Target, small ribosomal subunit protein bS6 from Clostridia: MEKVINSYETLFIADVTGGEEATKATVAKFTDIIAKNAEIVEIADWGKRRLAYPINDMPEGYYTVVTFKSEPAFPAELERLYNIDESVMRSMVIKLEYEAVAKAEAAPAEEAPVEETAAEAAPAAEETVEAPATEATAE

Starting nanobody binder, numbered sequentially along the chain: QLQLVESGGGLVQAGGSMRLSCAASGTIRYFEVGWHRQAPGKQRELVAKILYGLPDYDDSVKGRFTISRDNTKNTVYLQMNSLKVEDTAVYYCAAEDMRVEGVVYWGQGTQVTVSS

Predicted structure:
């Protein structure tokens, strides 16, 4: 009867051990699948990243995020397709609580003087103040 | 420039529960957000992290701590149950921008003290 279109976002991490060409082929495979079944709003290529967190050191993976609109049935199919492909190390699809809107040109943090400068703020600059010795009072 | 503000710390008796919040000044959708802790005389260590809806935990807290996020409030929570004296530390929120290499923001920390 009525068709429902929802907004979704998917993250998938492609295996990089096959080399750059194979990795790009995996990314292209899934972005093409999404393009054929949904309206792509944005593709964010986060690239190859080394996992530094100690919980389970995954060596490296190629991170891609796609924001899209589709009927509700497509995300389950996409998840199934991810699970079949051994080149996808990790994946997920989430439903957005807001309508996805392309921000194609507005890169608000791109002004040259925007130096969100990484003050390597380890704020525990053991400088001295046992600053938030808050007790039992939830503030 | 992203600012992180932790809250919810304080004094609690062993076996008790406490919930920490990390409120961000902007969207954290593209960030991997983690909770780290530093006990007196020890190195800061990762406790839990979350990217989108995918959490990971250090073995020492698995089953007791739950990390979650509320995208509408740009806030990440750490629910800490069955607290032990060994959980006493300053807890820091850290957010890594997945779009940009090497960009990590830190909060100023909140003290959690577990007494027995």
């Amino acid at each position: 009867m009525e068709k429902v279109i929802n907004s979704y976002e998917t993250l998938f991490i492609a295996d990089v051990t096959g080399g750059e060409e194979a990795t790009k082929a995996t990314v292209a495979k899934f972005t093409d699948i999404i393009a054929k079944n949904a309206e792509i709003v944005e593709i964010a290529d986060w690239g190859k990243r080394r996992l530094a967190y100690p919980i389970n050191d995954m060596p490296e993976g190629y991170y891609t995020v796609v924001t899209f609109k589709s009927e509700p049935a497509f995300p389950a199919e996409l998840e199934r397709l991810y699970n079949i492909d051994e080149s996808v190390m990790r994946s997920m699809v989430i439903k957005l609580e807001y309508e996805a809107v392309a921000k194609a040109e507005a890169a608000p943090a791109e002004e040259a003087p925007v130096e969100e400068t990484a003050a390597e703020a380890a704020p525990a600059a053991e400088e001295t103040v046992e600053a938030p010795a808050t007790e039992a009072t939830a503030e | 420039q992203l600012q992180l503000v932790e809250s919810g710390g304080g004094l609690v008796q062993a076996g008790g529960s406490m919930r920490l919040s990390c409120a961000a000044s902007g969207t954290i959708r593209y960030f991997e957000v983690g909770w780290h802790r530093q006990a007196p005389g020890k190195q800061r260590e990762l406790v839990a992290k979350i990217l989108y809806g995918l959490p990971d935990y250090d073995d020492s807290v698995k089953g007791r701590f739950t990390i979650s996020r509320d995208n509408t409030k740009n806030t990440v929570y750490l629910q800490m149950n069955s607290l032990k004296v060994e959980d006493t530390a300053v807890y820091y929120c850290a957010a890594e921008d997945m779009r940009v290499e090497g960009v990590v923001y830190w909060g100023q920390g909140t003290q959690v003290t577990v007494s027995s």

All structures and outcomes here are computed predictions, untested by experiment.

## Variant 1

Does the binder fare better or worse with aspartate in place of Glu32 and serine in place of Leu51?

Result: Worse, by prediction, so the starting binder remains the parent sequence, the one each change builds on. Its Glu32 (CDR1) rests against target Tyr53, and its Leu51 (CDR2) against target Leu11 and Trp46. The variant cannot be placed reliably, but both shorter side chains may leave these surfaces uncovered.

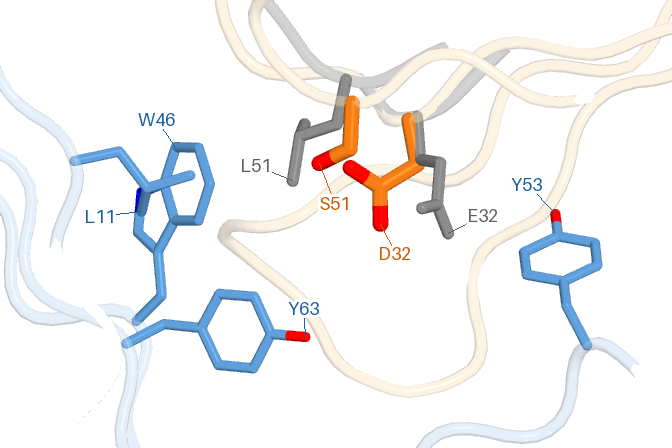
Serine in place of Leu51 and aspartate in place of Glu32, overlaid on the parent pose near target Leu11, Trp46 and Tyr53 (old side chains gray, new orange, target blue). The close-ups each come from a single predicted structure, whose polar contacts are dashed; the text counts only contacts that most of the models share.

## Variant 2

Would the binder bind less well with tyrosine in place of Leu54, glycine in place of Met98 and proline in place of Arg99?

Result: Yes, weaker binding is predicted. Parent Leu54 (CDR2) meets target Arg90 and Met92. In CDR3, Met98 lies against target Trp46, Arg49 and Tyr63, and Arg99 also touches that tryptophan. The new pose is uncertain, though glycine presumably sacrifices packing and proline may constrain the loop.

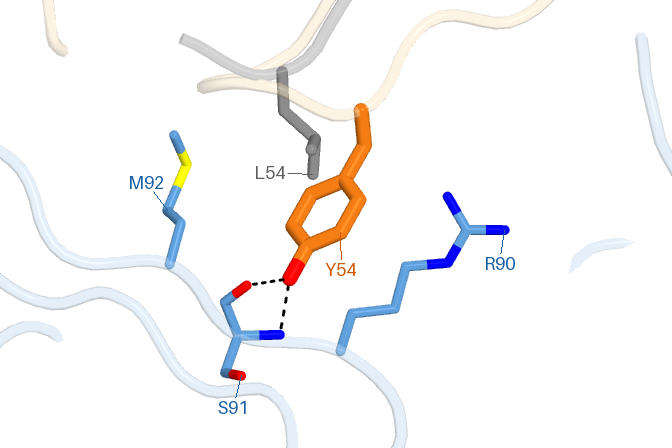
Tyrosine in place of Leu54, with target Arg90, Ser91 and Met92.

## Variant 3

Would you expect valine in place of binder Arg29, asparagine in place of Tyr30 and glutamate in place of Asp97 to destabilise the complex?

Result: Yes, it is predicted to be less stable. In the parent's CDR1, Arg29 forms a salt bridge with target Glu9 and a hydrogen bond to target Tyr98, while Tyr30 leans on target Trp46. Asp97 (CDR3) only grazes target Arg49. No dependable pose emerges; losing the charge and the aromatic ring may both matter.

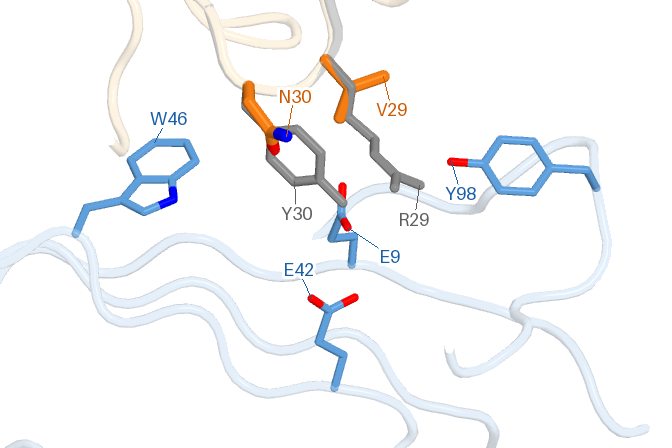
Valine in place of Arg29 and asparagine in place of Tyr30, overlaid on the parent pose near target Glu9, Trp46 and Tyr98.

## Variant 4

What happens to binding with leucine in place of binder Tyr52, alanine in place of Gly53 and phenylalanine in place of Leu54?

Result: It is predicted to go down. Parent Tyr52 hydrogen-bonds to target Glu9 and contacts target Trp46, Val65, Met92 and Ile94. With three adjacent CDR2 changes and no trustworthy pose, the cause is unresolved.

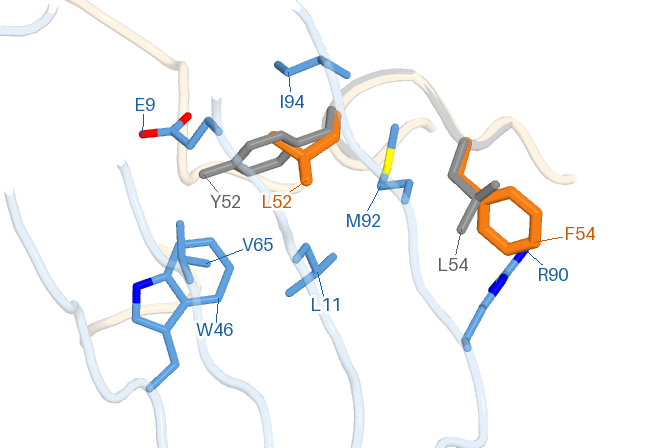
Leucine in place of Tyr52 and phenylalanine in place of Leu54, overlaid on the parent pose near target Glu9, Arg90 and Met92.

## Variant 5

Is binding better or worse with tyrosine in place of binder Leu51 and methionine in place of Asp56?

Result: Worse, as modelled. Parent Asp56 (CDR2) touches target Ile55 and forms a salt bridge with target Arg90, which neutral methionine cannot replace. Tyrosine might also crowd target Leu11 and Trp46, although the variant's placement is uncertain.

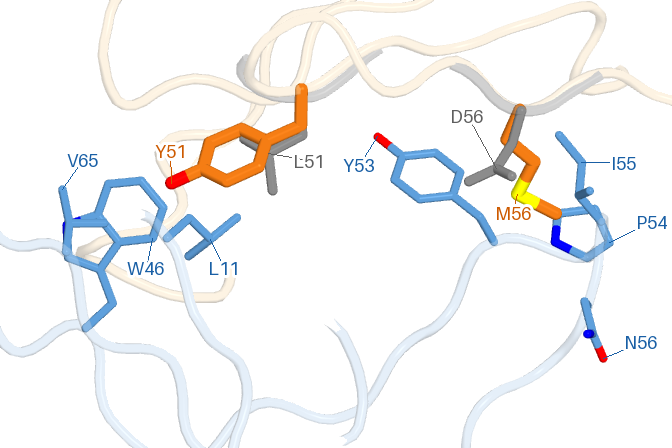
Tyrosine in place of Leu51 and methionine in place of Asp56, overlaid on the parent pose near target Leu11, Trp46 and Ile55.

## Variant 6

Would binding weaken with phenylalanine in place of binder Leu51, phenylalanine in place of Tyr57 and leucine in place of Met98?

Result: Yes, it is expected to weaken. Parent Leu51 and Met98 both meet target Trp46, while Tyr57 (CDR2) just brushes target Ile55. The replacements are all hydrophobic, suggesting that shape matters too, but no reliable pose shows how.

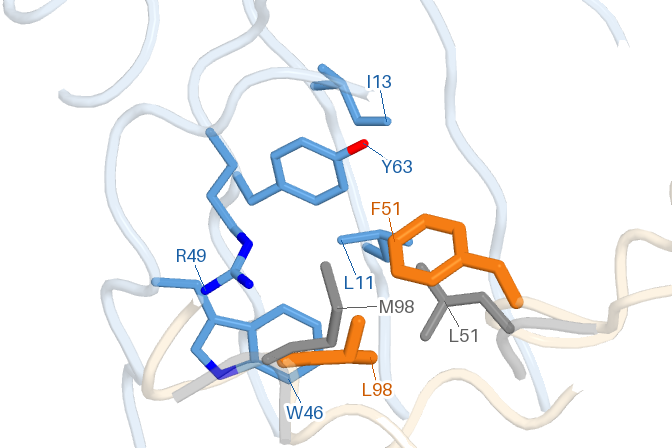
Leucine in place of Met98 and phenylalanine in place of Leu51, overlaid on the parent pose near target Leu11, Trp46 and Tyr63.

## Variant 7

Would asparagine in place of binder Thr27 and alanine in place of Gly53 destabilise the complex?

Result: No, it is predicted to be more stable, and this variant becomes the parent sequence. Before and after, position 27 (CDR1) has no consistent target contact and position 53 only skims target Met92. The binder shifts, however, and its Pro55 gains a backbone hydrogen bond to target Arg90. The benefit may therefore be indirect, and neither change can be credited alone.

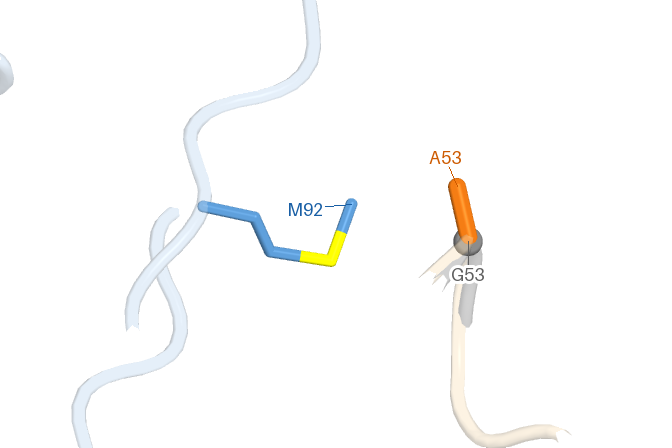
Alanine in place of Gly53 near target Met92, with the old binder overlaid on the new pose.

## Variant 8

How does binding respond to leucine in place of binder Tyr52 and isoleucine in place of Val104?

Result: Predicted binding falls. Leu52 touches target Glu9, Leu11, Val65 and Met92 but lacks tyrosine's hydrogen bond to Glu9. In CDR3, Ile104 settles against target Tyr53 and Val100 gains a backbone hydrogen bond to target Arg49. As the binder moves, its Tyr30 leaves target Glu9 and its Arg99 leaves target Trp46; the losses may outweigh the gains.

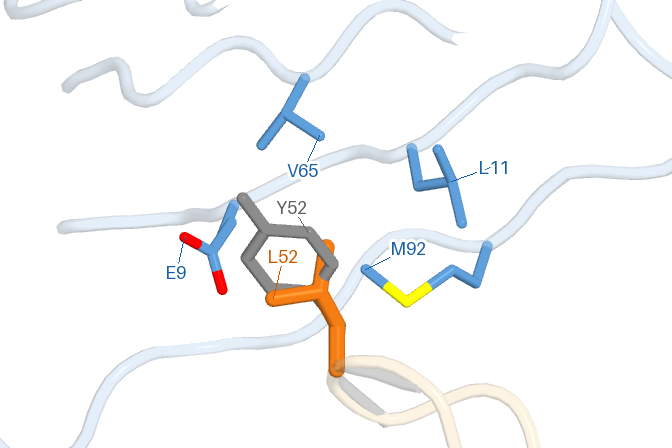
Leucine in place of Tyr52 near target Glu9, Leu11 and Met92, with the old binder overlaid on the new pose.

## Variant 9

Does the binder do better or worse with aspartate in place of Arg29, aspartate in place of Pro55 and isoleucine in place of Glu96?

Result: Far worse, by prediction. Salt bridges disappear between binder Arg29 and target Glu9, and between binder Glu96 (CDR3) and target Arg49. In the shifted pose, position 55 also loses its backbone hydrogen bond to target Arg90. Ile96 reaches target Tyr53, apparently too little compensation for these polar interactions.

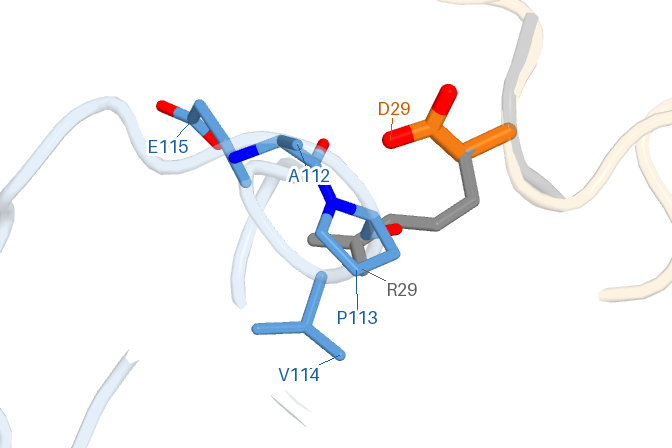
Aspartate in place of Arg29 with target Ala112 to Glu115, the old binder overlaid on the new pose.

## Variant 10

Would the binder hold less well with threonine in place of Asn27, arginine in place of Tyr52 and isoleucine in place of Val104?

Result: Yes, much weaker binding is predicted. Of these parent residues, only Tyr52 makes substantial contact, including with target Leu11, Met92 and Ile94. A charge probably suits that hydrophobic patch poorly, though no convincing pose confirms this.

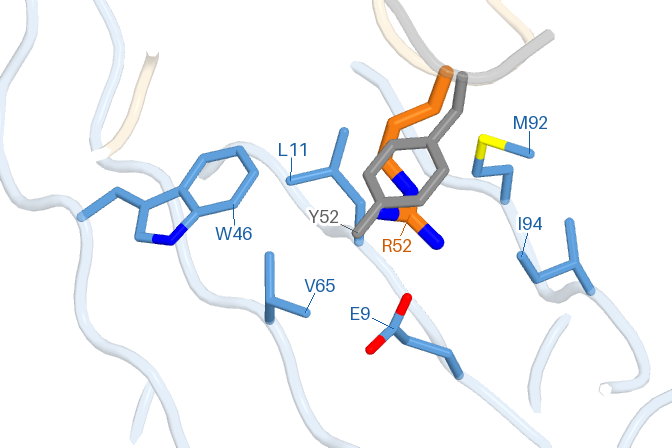
Arginine in place of Tyr52, overlaid on the parent pose near target Leu11, Met92 and Ile94.

## Variant 11

Would you expect a less stable complex with methionine in place of binder Tyr57 and tryptophan in place of Met98?

Result: Yes, computed stability drops sharply. Parent Tyr57 hardly reaches target Ile55 and Asn56, whereas Met98 nestles against target Trp46, Arg49 and Tyr63. Bulky, rigid tryptophan may not fit where flexible methionine does, but the new arrangement is uncertain.

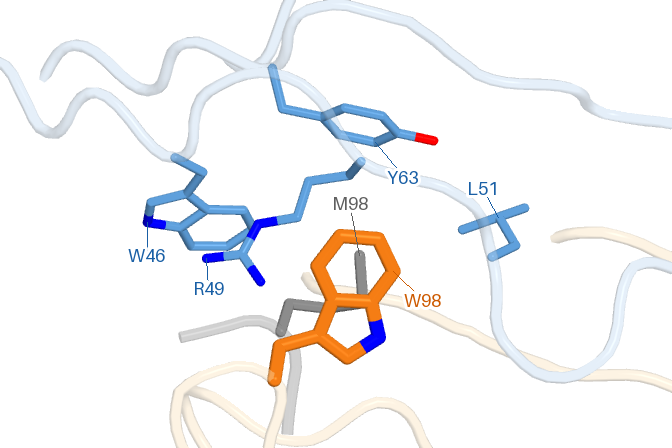
Tryptophan in place of Met98, with target Trp46, Arg49 and Tyr63.

## Variant 12

What happens to binding with tyrosine in place of binder Arg29, leucine in place of Tyr52 and threonine in place of Pro55?

Result: It is predicted to rise greatly, and this variant becomes the parent sequence. Tyr29 lies against target Glu9 and hydrogen-bonds to it, replacing the salt bridge. Leu52 covers target Leu11 and Met92, and in the shifted pose binder Ala53 closes onto Met92. Thr55 gives up the backbone hydrogen bond to target Arg90.

Closer hydrophobic packing may explain the gain. Leu52 also appears in two losing variants, so its value seems to depend on the accompanying changes.

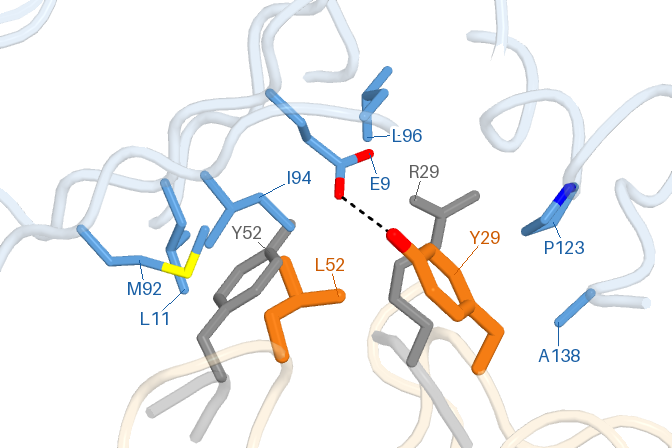
Leucine in place of Tyr52 and tyrosine in place of Arg29, with target Glu9, Leu11 and Met92.

## Variant 13

Is binding better or worse with arginine in place of binder Tyr30 and lysine in place of Leu52?

Result: Far worse, as modelled. Parent Tyr30 now hydrogen-bonds to target Glu9 while resting on target Trp46. No clear pose results, but removing that ring and bringing a charge to target Leu11 and Met92 could both be costly.

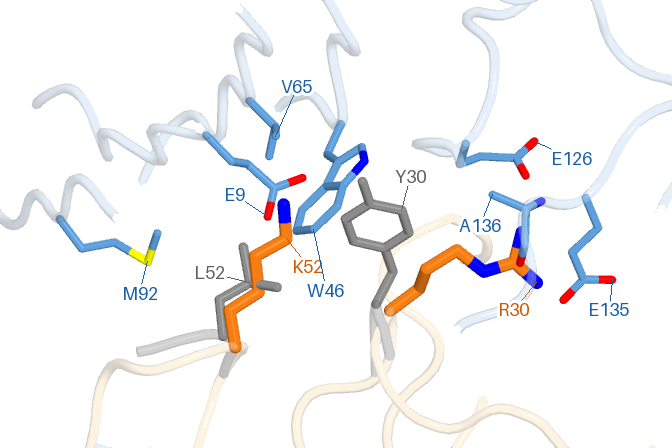
Arginine in place of Tyr30 and lysine in place of Leu52, overlaid on the parent pose near target Glu9, Trp46 and Met92.

## Variant 14

Would binding weaken with phenylalanine in place of binder Lys49 and isoleucine in place of Met98?

Result: Yes, it is predicted to weaken greatly. Lys49 (CDR2) has no lasting contact, while Phe49 reaches target Ala52 and Tyr53. Ile98 keeps methionine's partners and its backbone hydrogen bond to target Arg49. The binder shifts, but these contacts do not explain the drop.

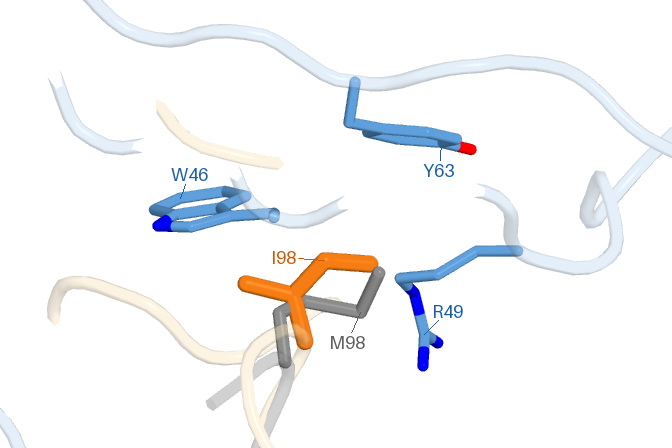
Isoleucine in place of Met98 near target Trp46, Arg49 and Tyr63, with the old binder overlaid on the new pose.

## Variant 15

Would tyrosine in place of binder Leu51 and phenylalanine in place of Leu54 destabilise the complex?

Result: Yes, severely, according to the prediction. Parent Leu51 fits against target Leu11, Trp46 and Tyr63, and Leu54 against target Leu11, Arg90 and Met92. The variant has no reliable pose. Every variant with a ring at either position loses, hinting at limited room, though none tests one alone.

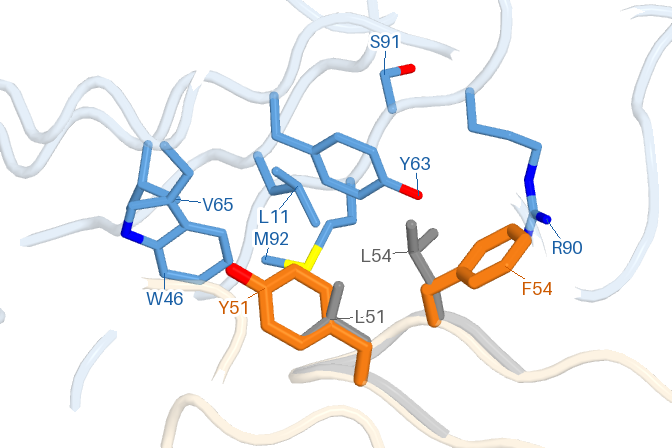
Tyrosine in place of Leu51 and phenylalanine in place of Leu54, overlaid on the parent pose near target Leu11, Trp46 and Met92.

## Variant 16

How does binding respond to methionine in place of binder Tyr30, tyrosine in place of Ala53 and tryptophan in place of Thr55?

Result: Predicted binding falls steeply. Methionine cannot reproduce tyrosine's hydrogen bond to target Glu9, and the large CDR2 rings may crowd target Met92 and Arg90. Without a dependable pose, both explanations are tentative.

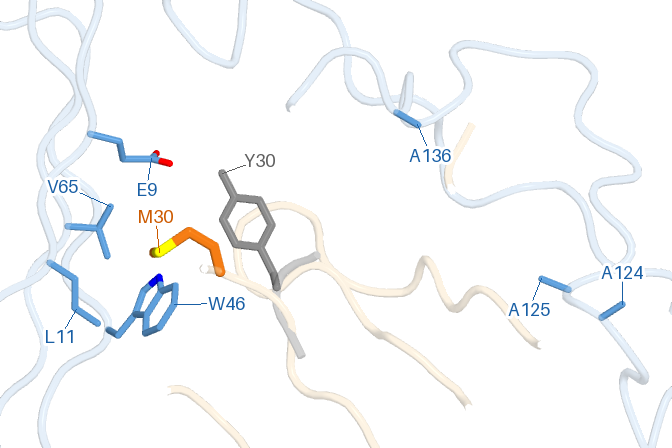
Methionine in place of Tyr30, with target Glu9, Leu11 and Trp46.

## Variant 17

Does the binder fare better or worse with asparagine in place of Leu52 and isoleucine in place of Asp58?

Result: Far worse, by prediction. Parent Asp58 (CDR2) makes no consistent target contact, so the likelier cause is polar asparagine facing target Leu11 and Met92. The pose is uncertain, and an indirect effect of Ile58 remains possible.

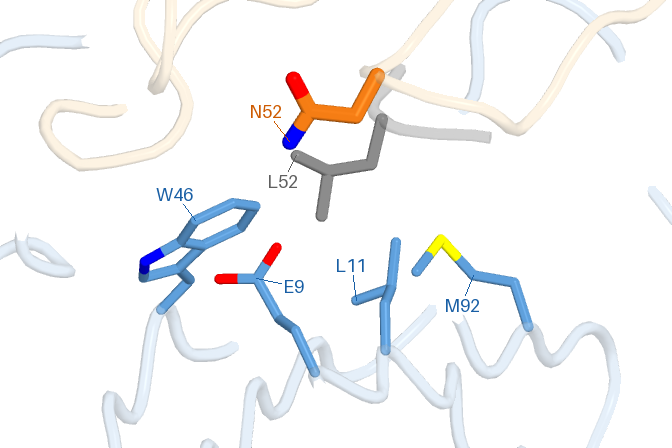
Asparagine in place of Leu52, overlaid on the parent pose near target Leu11 and Met92.

## The best design

Variant 12 is the best overall: QLQLVESGGGLVQAGGSMRLSCAASGNIYYFEVGWHRQAPGKQRELVAKILLALTDYDDSVKGRFTISRDNTKNTVYLQMNSLKVEDTAVYYCAAEDMRVEGVVYWGQGTQVTVSS

It carries Asn27, Tyr29, Leu52, Ala53 and Thr55 and is predicted to bind far better than the starting nanobody, with moderate confidence in the modelled interface.

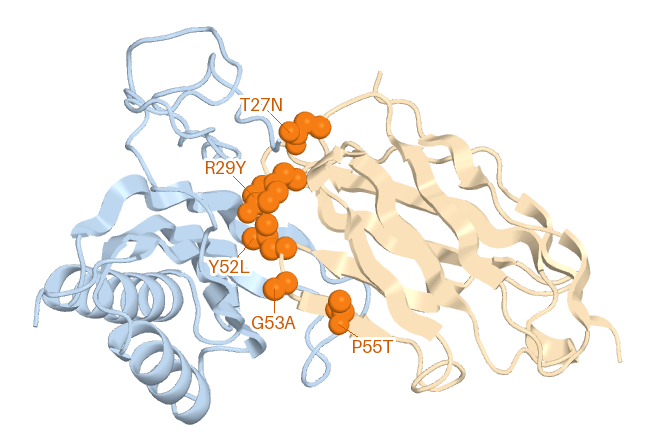
The final complex, with the target pale blue, the binder pale orange and side chains that differ from the start as orange spheres.

## What this target wants

The predictions favor a compact hydrophobic CDR2, with leucines at binder positions 51, 52 and 54 and alanine at 53, covering target Leu11, Trp46, Tyr63 and Met92. Beside it, they favor tyrosines at 29 and 30 that hydrogen-bond to target Glu9, and aspartate at 56 paired with target Arg90. In CDR3, they favor flexible methionine at 98 against target Trp46, Arg49 and Tyr63, with binder Arg99 also on that tryptophan. Framework Leu46, never varied, covers target Tyr53.

Because changes always come in groups, lessons about single positions are inferences. The predictions argue against aromatic rings at binder positions 51 and 54, positive charges or asparagine at 52, aspartate at 29, and replacing Tyr30, Asp56 or Met98.